Nanobody design against a DUF2218 domain-containing protein from Actinomycetaceae

Target sequence: MESVATVTTSRAARYGKQLAAHMGRRISASWDGESGSLEFSDSCAVGLHASDEALTMSLKCPSDEIGHFESVIGRHLARFGAREALTVCWIRDDGSEGTTQGPFTPESKPAG

Starting nanobody, numbered sequentially along the chain: QVQLQESGGGLVQAGGSLRLSCAVSGISVSESDMYWYRQAPGKQRELVAIIYYDGFKDYADSAKGRFTISRDNTKNTVYLQMDNLKPEDTAVYYCNADYQTRDYWGQGTQVTVSS

Modelled complex:
């Protein structure tokens, strides 16, 4: 199954580099300045591409894991982009809605 | 003042079992991705197991079927149950937390498996 998120930002290359550097402590990751990848397993990886206007993230995973890795990638990006209030919305290749992460709000505490 | 304190290591015969614990203070394990790594002398540190904040678990190939990661959110503690231990599992085992994209590391606990 495939899932794609396109995140509008003028800082796409910065965030792509930041994702690759952070995840590269744990998993295989690459970044060449405009494009990269994160390899979570033999069957689950995300391709990253930065333009001047957006970061595009193309996730390929088994269908029973794809929501989990959408969340892993999305919550990290939302945290990195907290000052822009980034929201990450995934759209799956069957046309269905994927998951949504962000915006990150570090000051909010839930009221009971 | 985030602290991760590993315990439960020691000397064990091949085929035996150990349970490692990682007691965490200063952050919540239920809001963190928690990792076990190991490092044998002269080798690079390698991933052993992950428990993500949402409870999803993953294992390195060398650990699958023998090791189990778990957590107790009320004790703020992560565990690694290691069964059918082999001499190749001899290493220092480290707990690691990824909390809000910040890394925290324990000091490690030695596991030694004799033949």
């Amino acid at each position: 199954m495939e899932s794609v998120a396109t995140v509008t930002t003028s800082r796409a290359a910065r965030y792509g580099k930041q994702l690759a550097a952070h995840m590269g402590r744990r998993i295989s990751a690459s970044w060449d300045g405009e494009s990269g990848s994160l390899e979570f397993s033999d069957s689950c990886a995300v391709g990253l591409h930065a333009s001047d206007e957006a970061l595009t993230m193309s996730l390929k995973c088994p269908s029973d894991e794809i929501g989990h890795f959408e969340s892993v990638i999305g919550r990290h990006l939302a945290r990195f982009g907290a000052r822009e209030a980034l929201t990450v919305c995934w759209i799956r290749d069957d046309g269905s809605e994927g998951t949504t992460q962000g915006p990150f709000t570090p000051e909010s505490k839930p009221a009971g | 003042q985030v602290q991760l304190q590993e315990s439960g290591g020691g000397l064990v015969q091949a085929g035996g079992s150990l349970r490692l614990s990682c007691a965490v203070s200063g952050i919540s394990v239920s809001e963190s991705d928690m990792y076990w790594y190991r490092q044998a002398p002269g080798k690079q540190r390698e991933l052993v197991a992950i428990i993500y904040y949402d409870g999803f678990k993953d294992y390195a190939d060398s650990a699958k079927g023998r090791f189990t990661i778990s957590r107790d959110n009320t004790k703020n503690t992560v565990y690694l149950q290691m069964d059918n231990l082999k001499p190749e599992d001899t290493a220092v085992y480290y707990c690691n937390a990824d909390y809000q994209t910040r890394d925290y590391w324990g000091q490690g606990t030695q596991v030694t498996v004799s033949s």

Every structure and outcome here comes from computation, and none from laboratory measurement.

The first variant carries Asp98Arg in the nanobody's CDR3, and predicted affinity falls sharply against the starting design, which serves as the baseline. Asp98 forms a salt bridge with the target's Arg26 and hydrogen bonds to its His22 and His76, all on helices. Arginine replaces a short acid with a long, positive side chain, which probably crowds the site and repels Arg26. The variant has no reliably modelled binding pose, so this explanation rests on the old contacts. The baseline keeps Asp98.

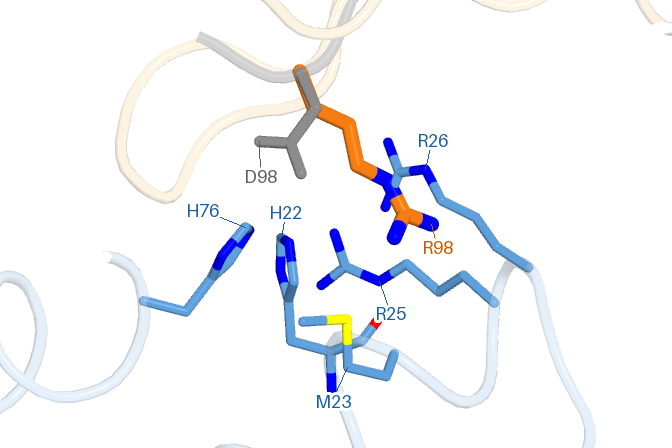
Asp98Arg overlaid on the baseline pose near target His22, Arg26 and His76, with the old side chain in gray, the new one in orange and target residues in blue. Here and below, any dashes link polar atoms that lie close in one sampled model; the description keeps to bonds found in a majority of the models.

Combining Asp33Tyr in CDR1 with Asp98Glu in CDR3 also produces a large fall in predicted affinity. In the baseline, Asp33 makes a salt bridge with the target's Arg75, which a bulky, neutral tyrosine cannot reproduce. Glutamate keeps the charge at position 98 but reaches one carbon further, possibly too far to suit the target's histidines. The variant's placement is uncertain, and either mutation could be responsible. Neither is kept.

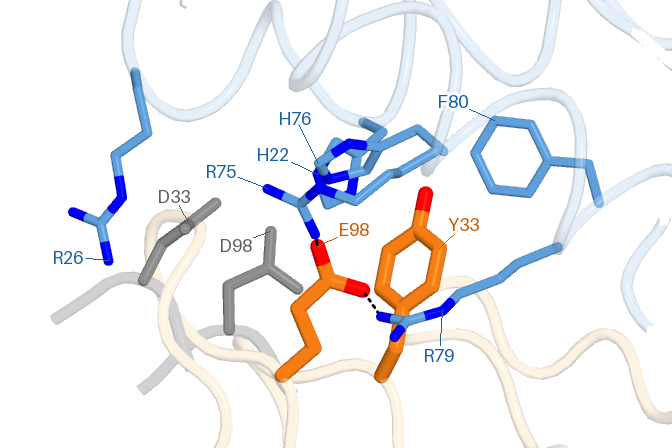
Asp33Tyr and Asp98Glu, shown with target His22, Arg26, Arg75 and His76.

With Tyr53Arg and Phe56Asn, both in CDR2, predicted affinity falls steeply. The nanobody's Tyr53 hydrogen bonds to the target's Ser71 and lies against Arg75, while Phe56 rests on the target's Glu65 and His68. The variant puts a positive charge beside Arg75 and trades the Phe56 ring for a small polar group. Both changes plausibly hurt, but no dependable pose emerges and their effects cannot be separated. The baseline is unchanged.

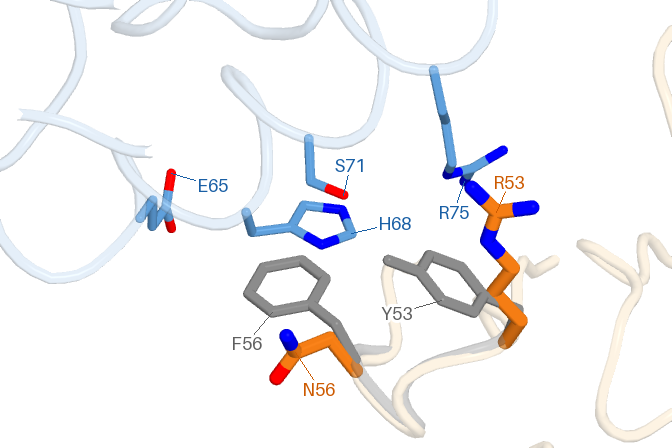
Tyr53Arg and Phe56Asn overlaid on the baseline pose, with target Glu65, His68, Ser71 and Arg75.

The next variant pairs Asp33Asn in CDR1 with Tyr52Met in CDR2, and its predicted affinity falls far below the baseline. Asparagine has roughly the shape of aspartate but lacks the charge for a salt bridge with the target's Arg75. Methionine offers a flexible chain where the flat ring of Tyr52 sits against the target's His68 and Val72. The complex is too uncertain to show which loss matters more, and both mutations are dropped.

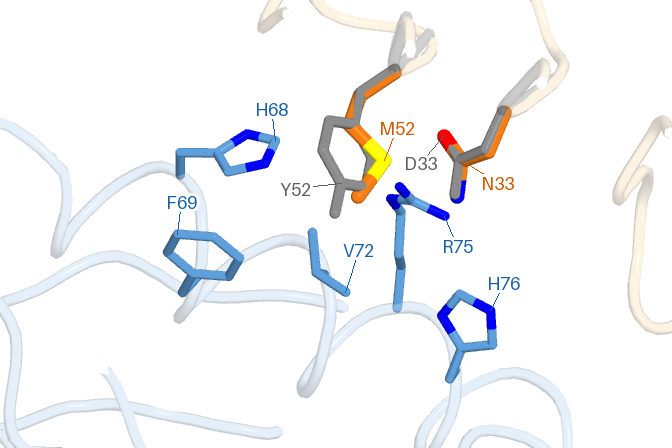
Tyr52Met and Asp33Asn overlaid on the baseline pose, with target His68, Val72 and Arg75.

Tyr52Leu, made alone, brings a large fall in predicted affinity. Leucine is hydrophobic, but it is shorter than tyrosine and has no flat face to lay across the target's His68 and Val72. No convincing pose is found for it. The likely lesson is that this stretch of helix needs the reach and area of an aromatic ring, and that hydrophobicity alone is insufficient. Tyr52 stays in the baseline.

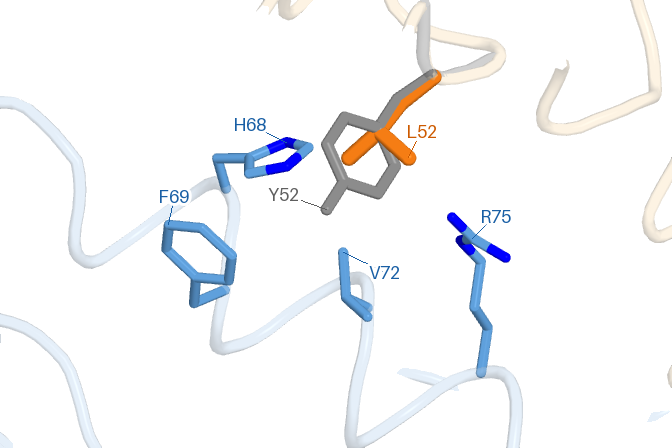
Tyr52Leu overlaid on the baseline pose beside target His68, Phe69, Val72 and Arg75.

For Gln100Trp in CDR3, predicted affinity falls, though less severely. The nanobody's Gln100 lies along the target's Arg79. Tryptophan can stack well on arginine, but its rigid bulk may not fit where the slender glutamine does. The modelling leaves the variant's position unresolved, so the contacts do not establish a cause. The mutation is set aside.

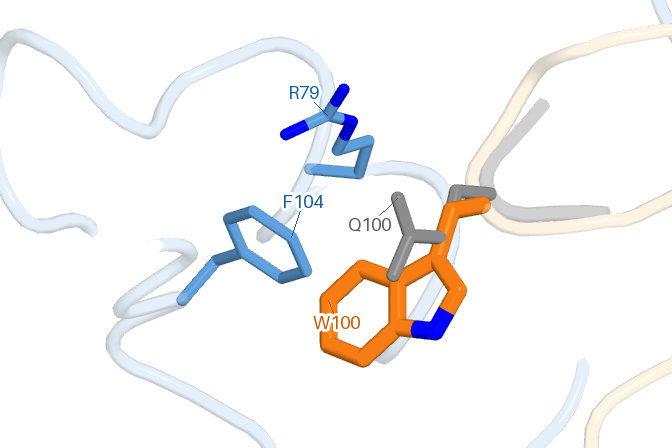
Gln100Trp overlaid on the baseline pose, with target Arg79 and Phe104.

When CDR2 takes Phe56Leu, predicted affinity falls a long way. Phe56 covers the target's Glu65, in a loop, and His68, on the adjoining helix. Leucine keeps the nonpolar character but gives up the ring, and the variant cannot be placed with confidence. Since the variant containing Asn56 also does poorly, a broad aromatic face seems to be what this patch favors. The baseline retains Phe56.

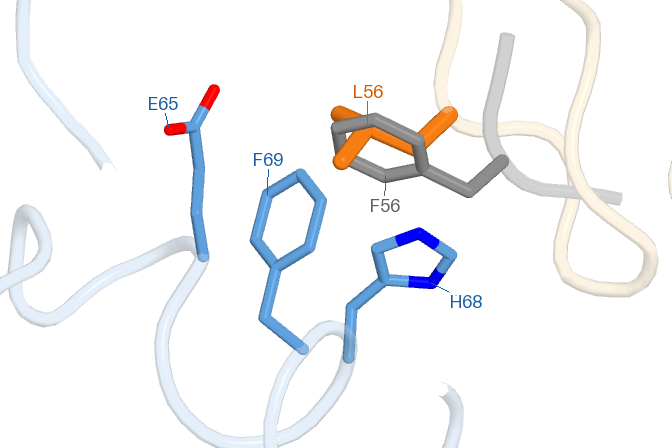
Phe56Leu next to target Glu65, His68 and Phe69.

Ala97Ile and Arg102Glu are made together in CDR3, and predicted affinity falls. Ala97 only grazes the target's Arg26, and the nanobody's Arg102 has no consistent partner on the target. These contacts do not explain the result, and the variant yields no trustworthy pose. The added bulk or the reversed charge might disturb the shape of the loop. Neither mutation is carried forward.

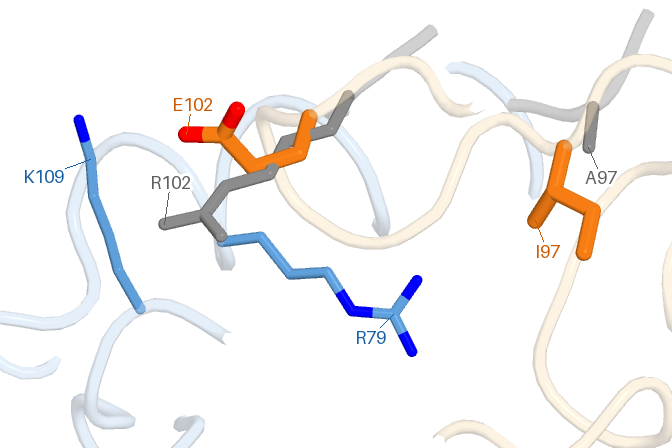
Ala97Ile and Arg102Glu, shown with target Arg79 and Lys109.

Tested by itself, Asp33Asn in CDR1 makes predicted affinity fall. The side chain hardly changes in size, so the probable cost is the lost charge pairing with the target's Arg75, although the new pose is unreliable. The fall is smaller than when Tyr52Met accompanies it, which suggests that the methionine adds a penalty of its own. Asp33 remains.

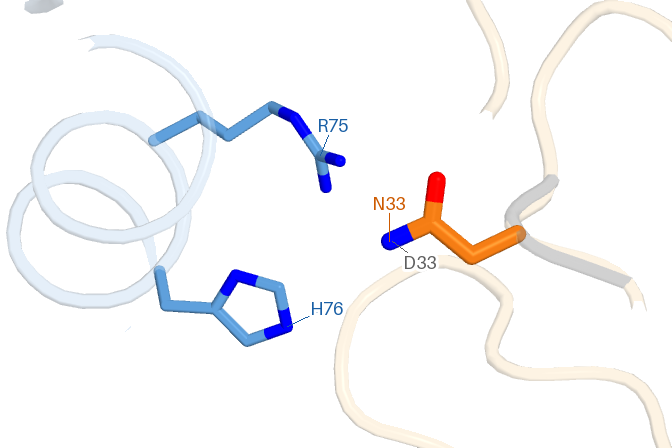
Asp33Asn overlaid on the baseline pose near target Arg75 and His76.

Asp103Leu, toward the end of CDR3, gives a steep fall in predicted affinity. The nanobody's Asp103 forms salt bridges with Arg25 and Arg26, neighbors on a target helix. Leucine can neither balance their charge nor accept their hydrogen bonds, which probably explains why no well-defined complex is modelled. The baseline keeps the aspartate.

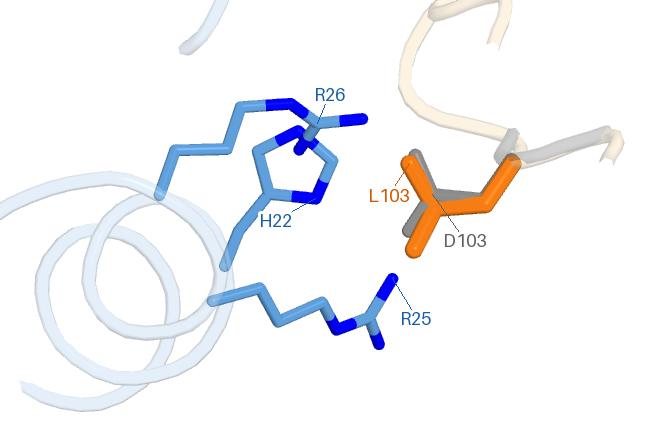
Asp103Leu overlaid on the baseline pose, with target His22, Arg25 and Arg26.

With Asp98Ser in CDR3, predicted affinity falls heavily, and the binding pose becomes uncertain. Serine can form hydrogen bonds, but it is uncharged and probably too short to link the target's His22, His76 and Arg26 as aspartate does. Arginine, serine and, in a double mutant, glutamate all fare badly here, suggesting that both the charge and the length of aspartate matter. Asp98 is retained.

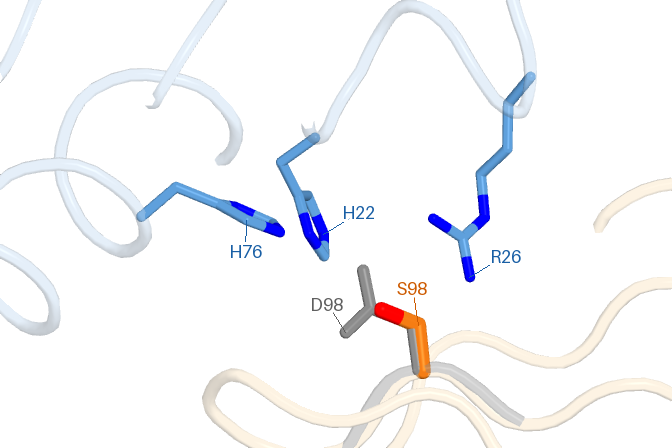
Asp98Ser overlaid on the baseline pose among target His22, Arg26 and His76.

The CDR3 mutation Thr101Asp leads to a large fall in predicted affinity. Thr101 nestles against the target's His76, Arg79 and Phe80. An acid might seem a good partner for Arg79, but the baseline contact is one of close packing, and burying a charge beside Phe80 is likely to be costly. No clear pose is available to check this. The baseline is still the starting design.

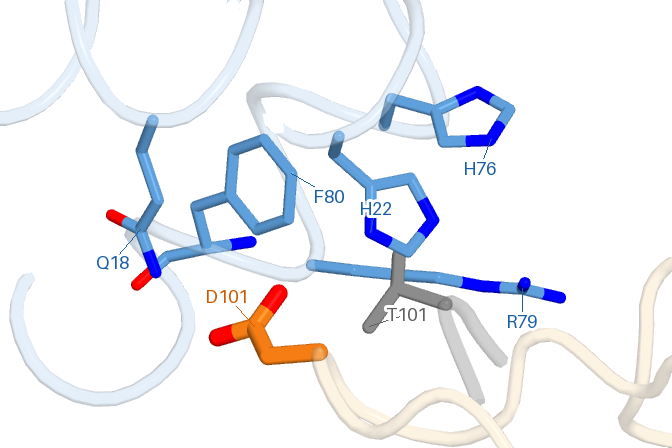
Thr101Asp with target His76, Arg79 and Phe80.

With Tyr52Trp in CDR2, predicted affinity rises. Tryptophan keeps tyrosine's contacts with the target's His68 and Val72, extends to Met23 on another helix, and adds a hydrogen bond to His68. Elsewhere, the nanobody's Arg102 gains a salt bridge with the target's Glu107. The larger ring probably fills the space between the helices more completely, which fits the poor results of the variants with leucine or methionine here. This variant becomes the baseline.

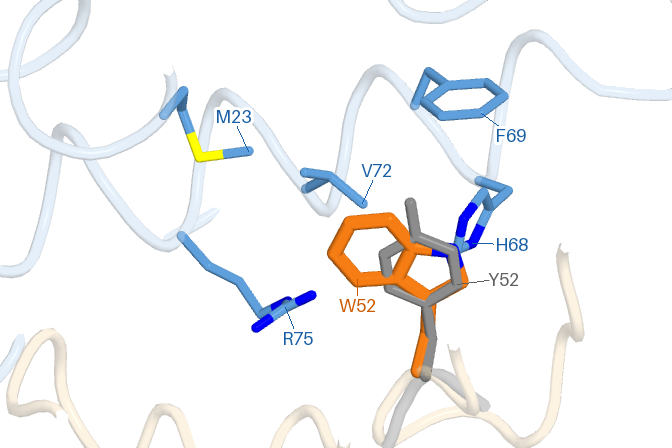
Tyr52Trp beside target Met23, His68, Phe69 and Val72.

Adding Thr101Val to CDR3 of this baseline leaves predicted affinity essentially unchanged. Valine has nearly the same shape as threonine, with a methyl in place of the hydroxyl, and it sits against the same target residues, His76, Arg79 and Phe80. The hydroxyl therefore appears dispensable. Taken with the aspartate result, this suggests a site suited to a small, branched, uncharged side chain. The baseline keeps Thr101.

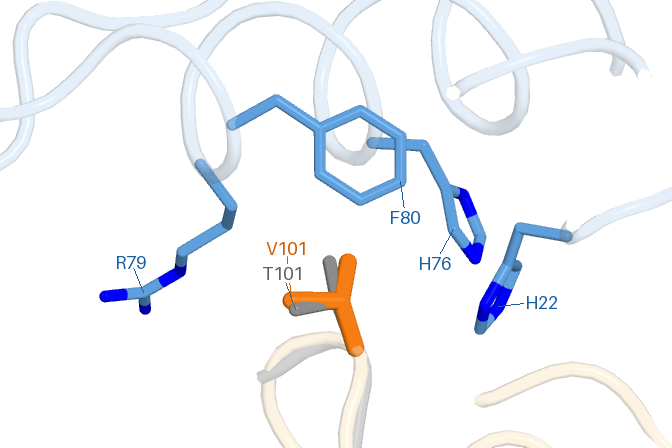
Thr101Val with target His22, His76, Arg79 and Phe80.

On the same baseline, Asp58Met in CDR2 makes predicted affinity rise sharply. Asp58 only brushes the target's Phe69, whereas methionine settles against both Phe69 and Phe40, which lies on a strand. A flexible, nonpolar side chain probably suits these rings much better than a carboxylate that prefers water. Elsewhere, the nanobody's Tyr99 comes into contact with the target's Pro110, and the salt bridge from Arg102 to Glu107 disappears, so that bridge seems unnecessary. The baseline now carries Trp52 and Met58.

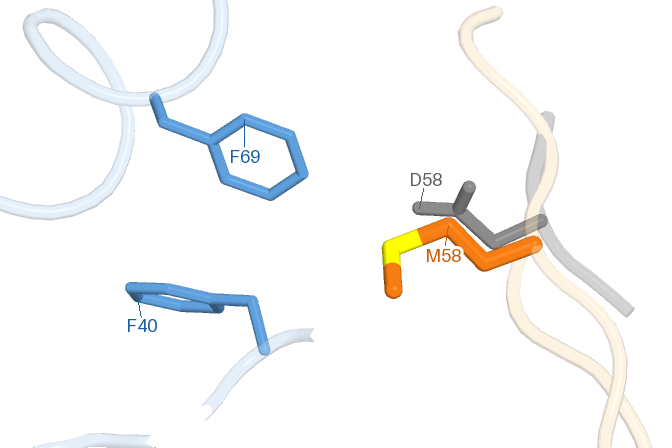
Asp58Met next to target Phe40 and Phe69.

Tyr53Ile in CDR2 and Thr101Val in CDR3 are then introduced together, and predicted affinity rises. Ile53 rests on the target's Arg75, as Tyr53 does in the current baseline, and Val101 keeps the contacts with His76, Arg79 and Phe80. The unchanged partners leave the gain unexplained. Thr101Val alone is neutral on the previous baseline, which hints at a contribution from Ile53, but that mutation is never tested alone and the credit stays with the pair. Both are kept.

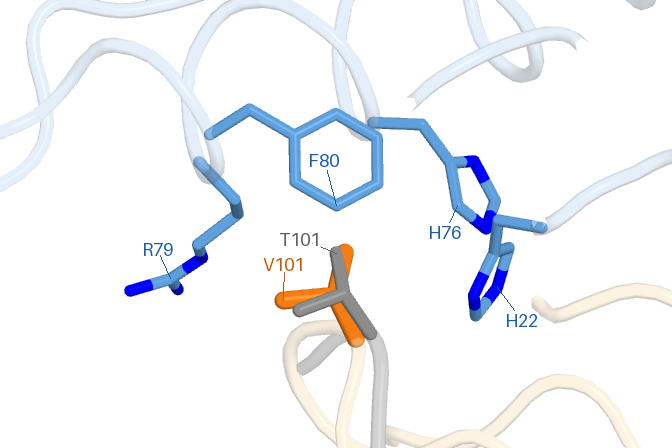
Thr101Val shown with target His76, Arg79 and Phe80.

The best design overall carries Tyr52Trp, Tyr53Ile, Asp58Met and Thr101Val. Its interface is modelled with confidence, and its predicted affinity is far above that of the starting nanobody.

Final sequence: QVQLQESGGGLVQAGGSLRLSCAVSGISVSESDMYWYRQAPGKQRELVAIIWIDGFKMYADSAKGRFTISRDNTKNTVYLQMDNLKPEDTAVYYCNADYQVRDYWGQGTQVTVSS

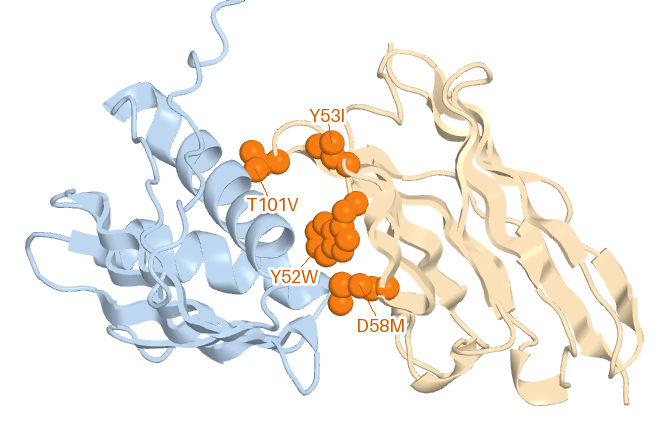
The whole final complex, with the target in pale blue, the nanobody in pale orange and the side chains that differ from the start as orange spheres.

Against this target, the predictions favor short acids facing the basic and histidine residues of the helices. The nanobody's Asp33 pairs with Arg75, Asp103 pairs with Arg25 and Arg26, and Asp98 hydrogen bonds to His22 and His76. The nanobody's Tyr35 and Asn96 also hydrogen bond to Arg26, and its framework Tyr37 to the backbone of Arg25, though none of these three is tested by mutation.

In CDR2, the predictions favor nonpolar coverage: tryptophan at 52 over the target's Met23, His68 and Val72, phenylalanine at 56 over Glu65, His68 and Phe69, and methionine at 58 against Phe40 and Phe69. Isoleucine at 53 is compatible with the target's Arg75. In CDR3, glutamine at 100 and valine or threonine at 101 suit the surface around the target's Arg79 and Phe80. The predictions argue against neutralizing or reversing the three key aspartates, replacing the rings at 52 and 56 with aliphatic chains, putting tryptophan at 100, or placing an acid against the target's phenylalanines at 58 or 101.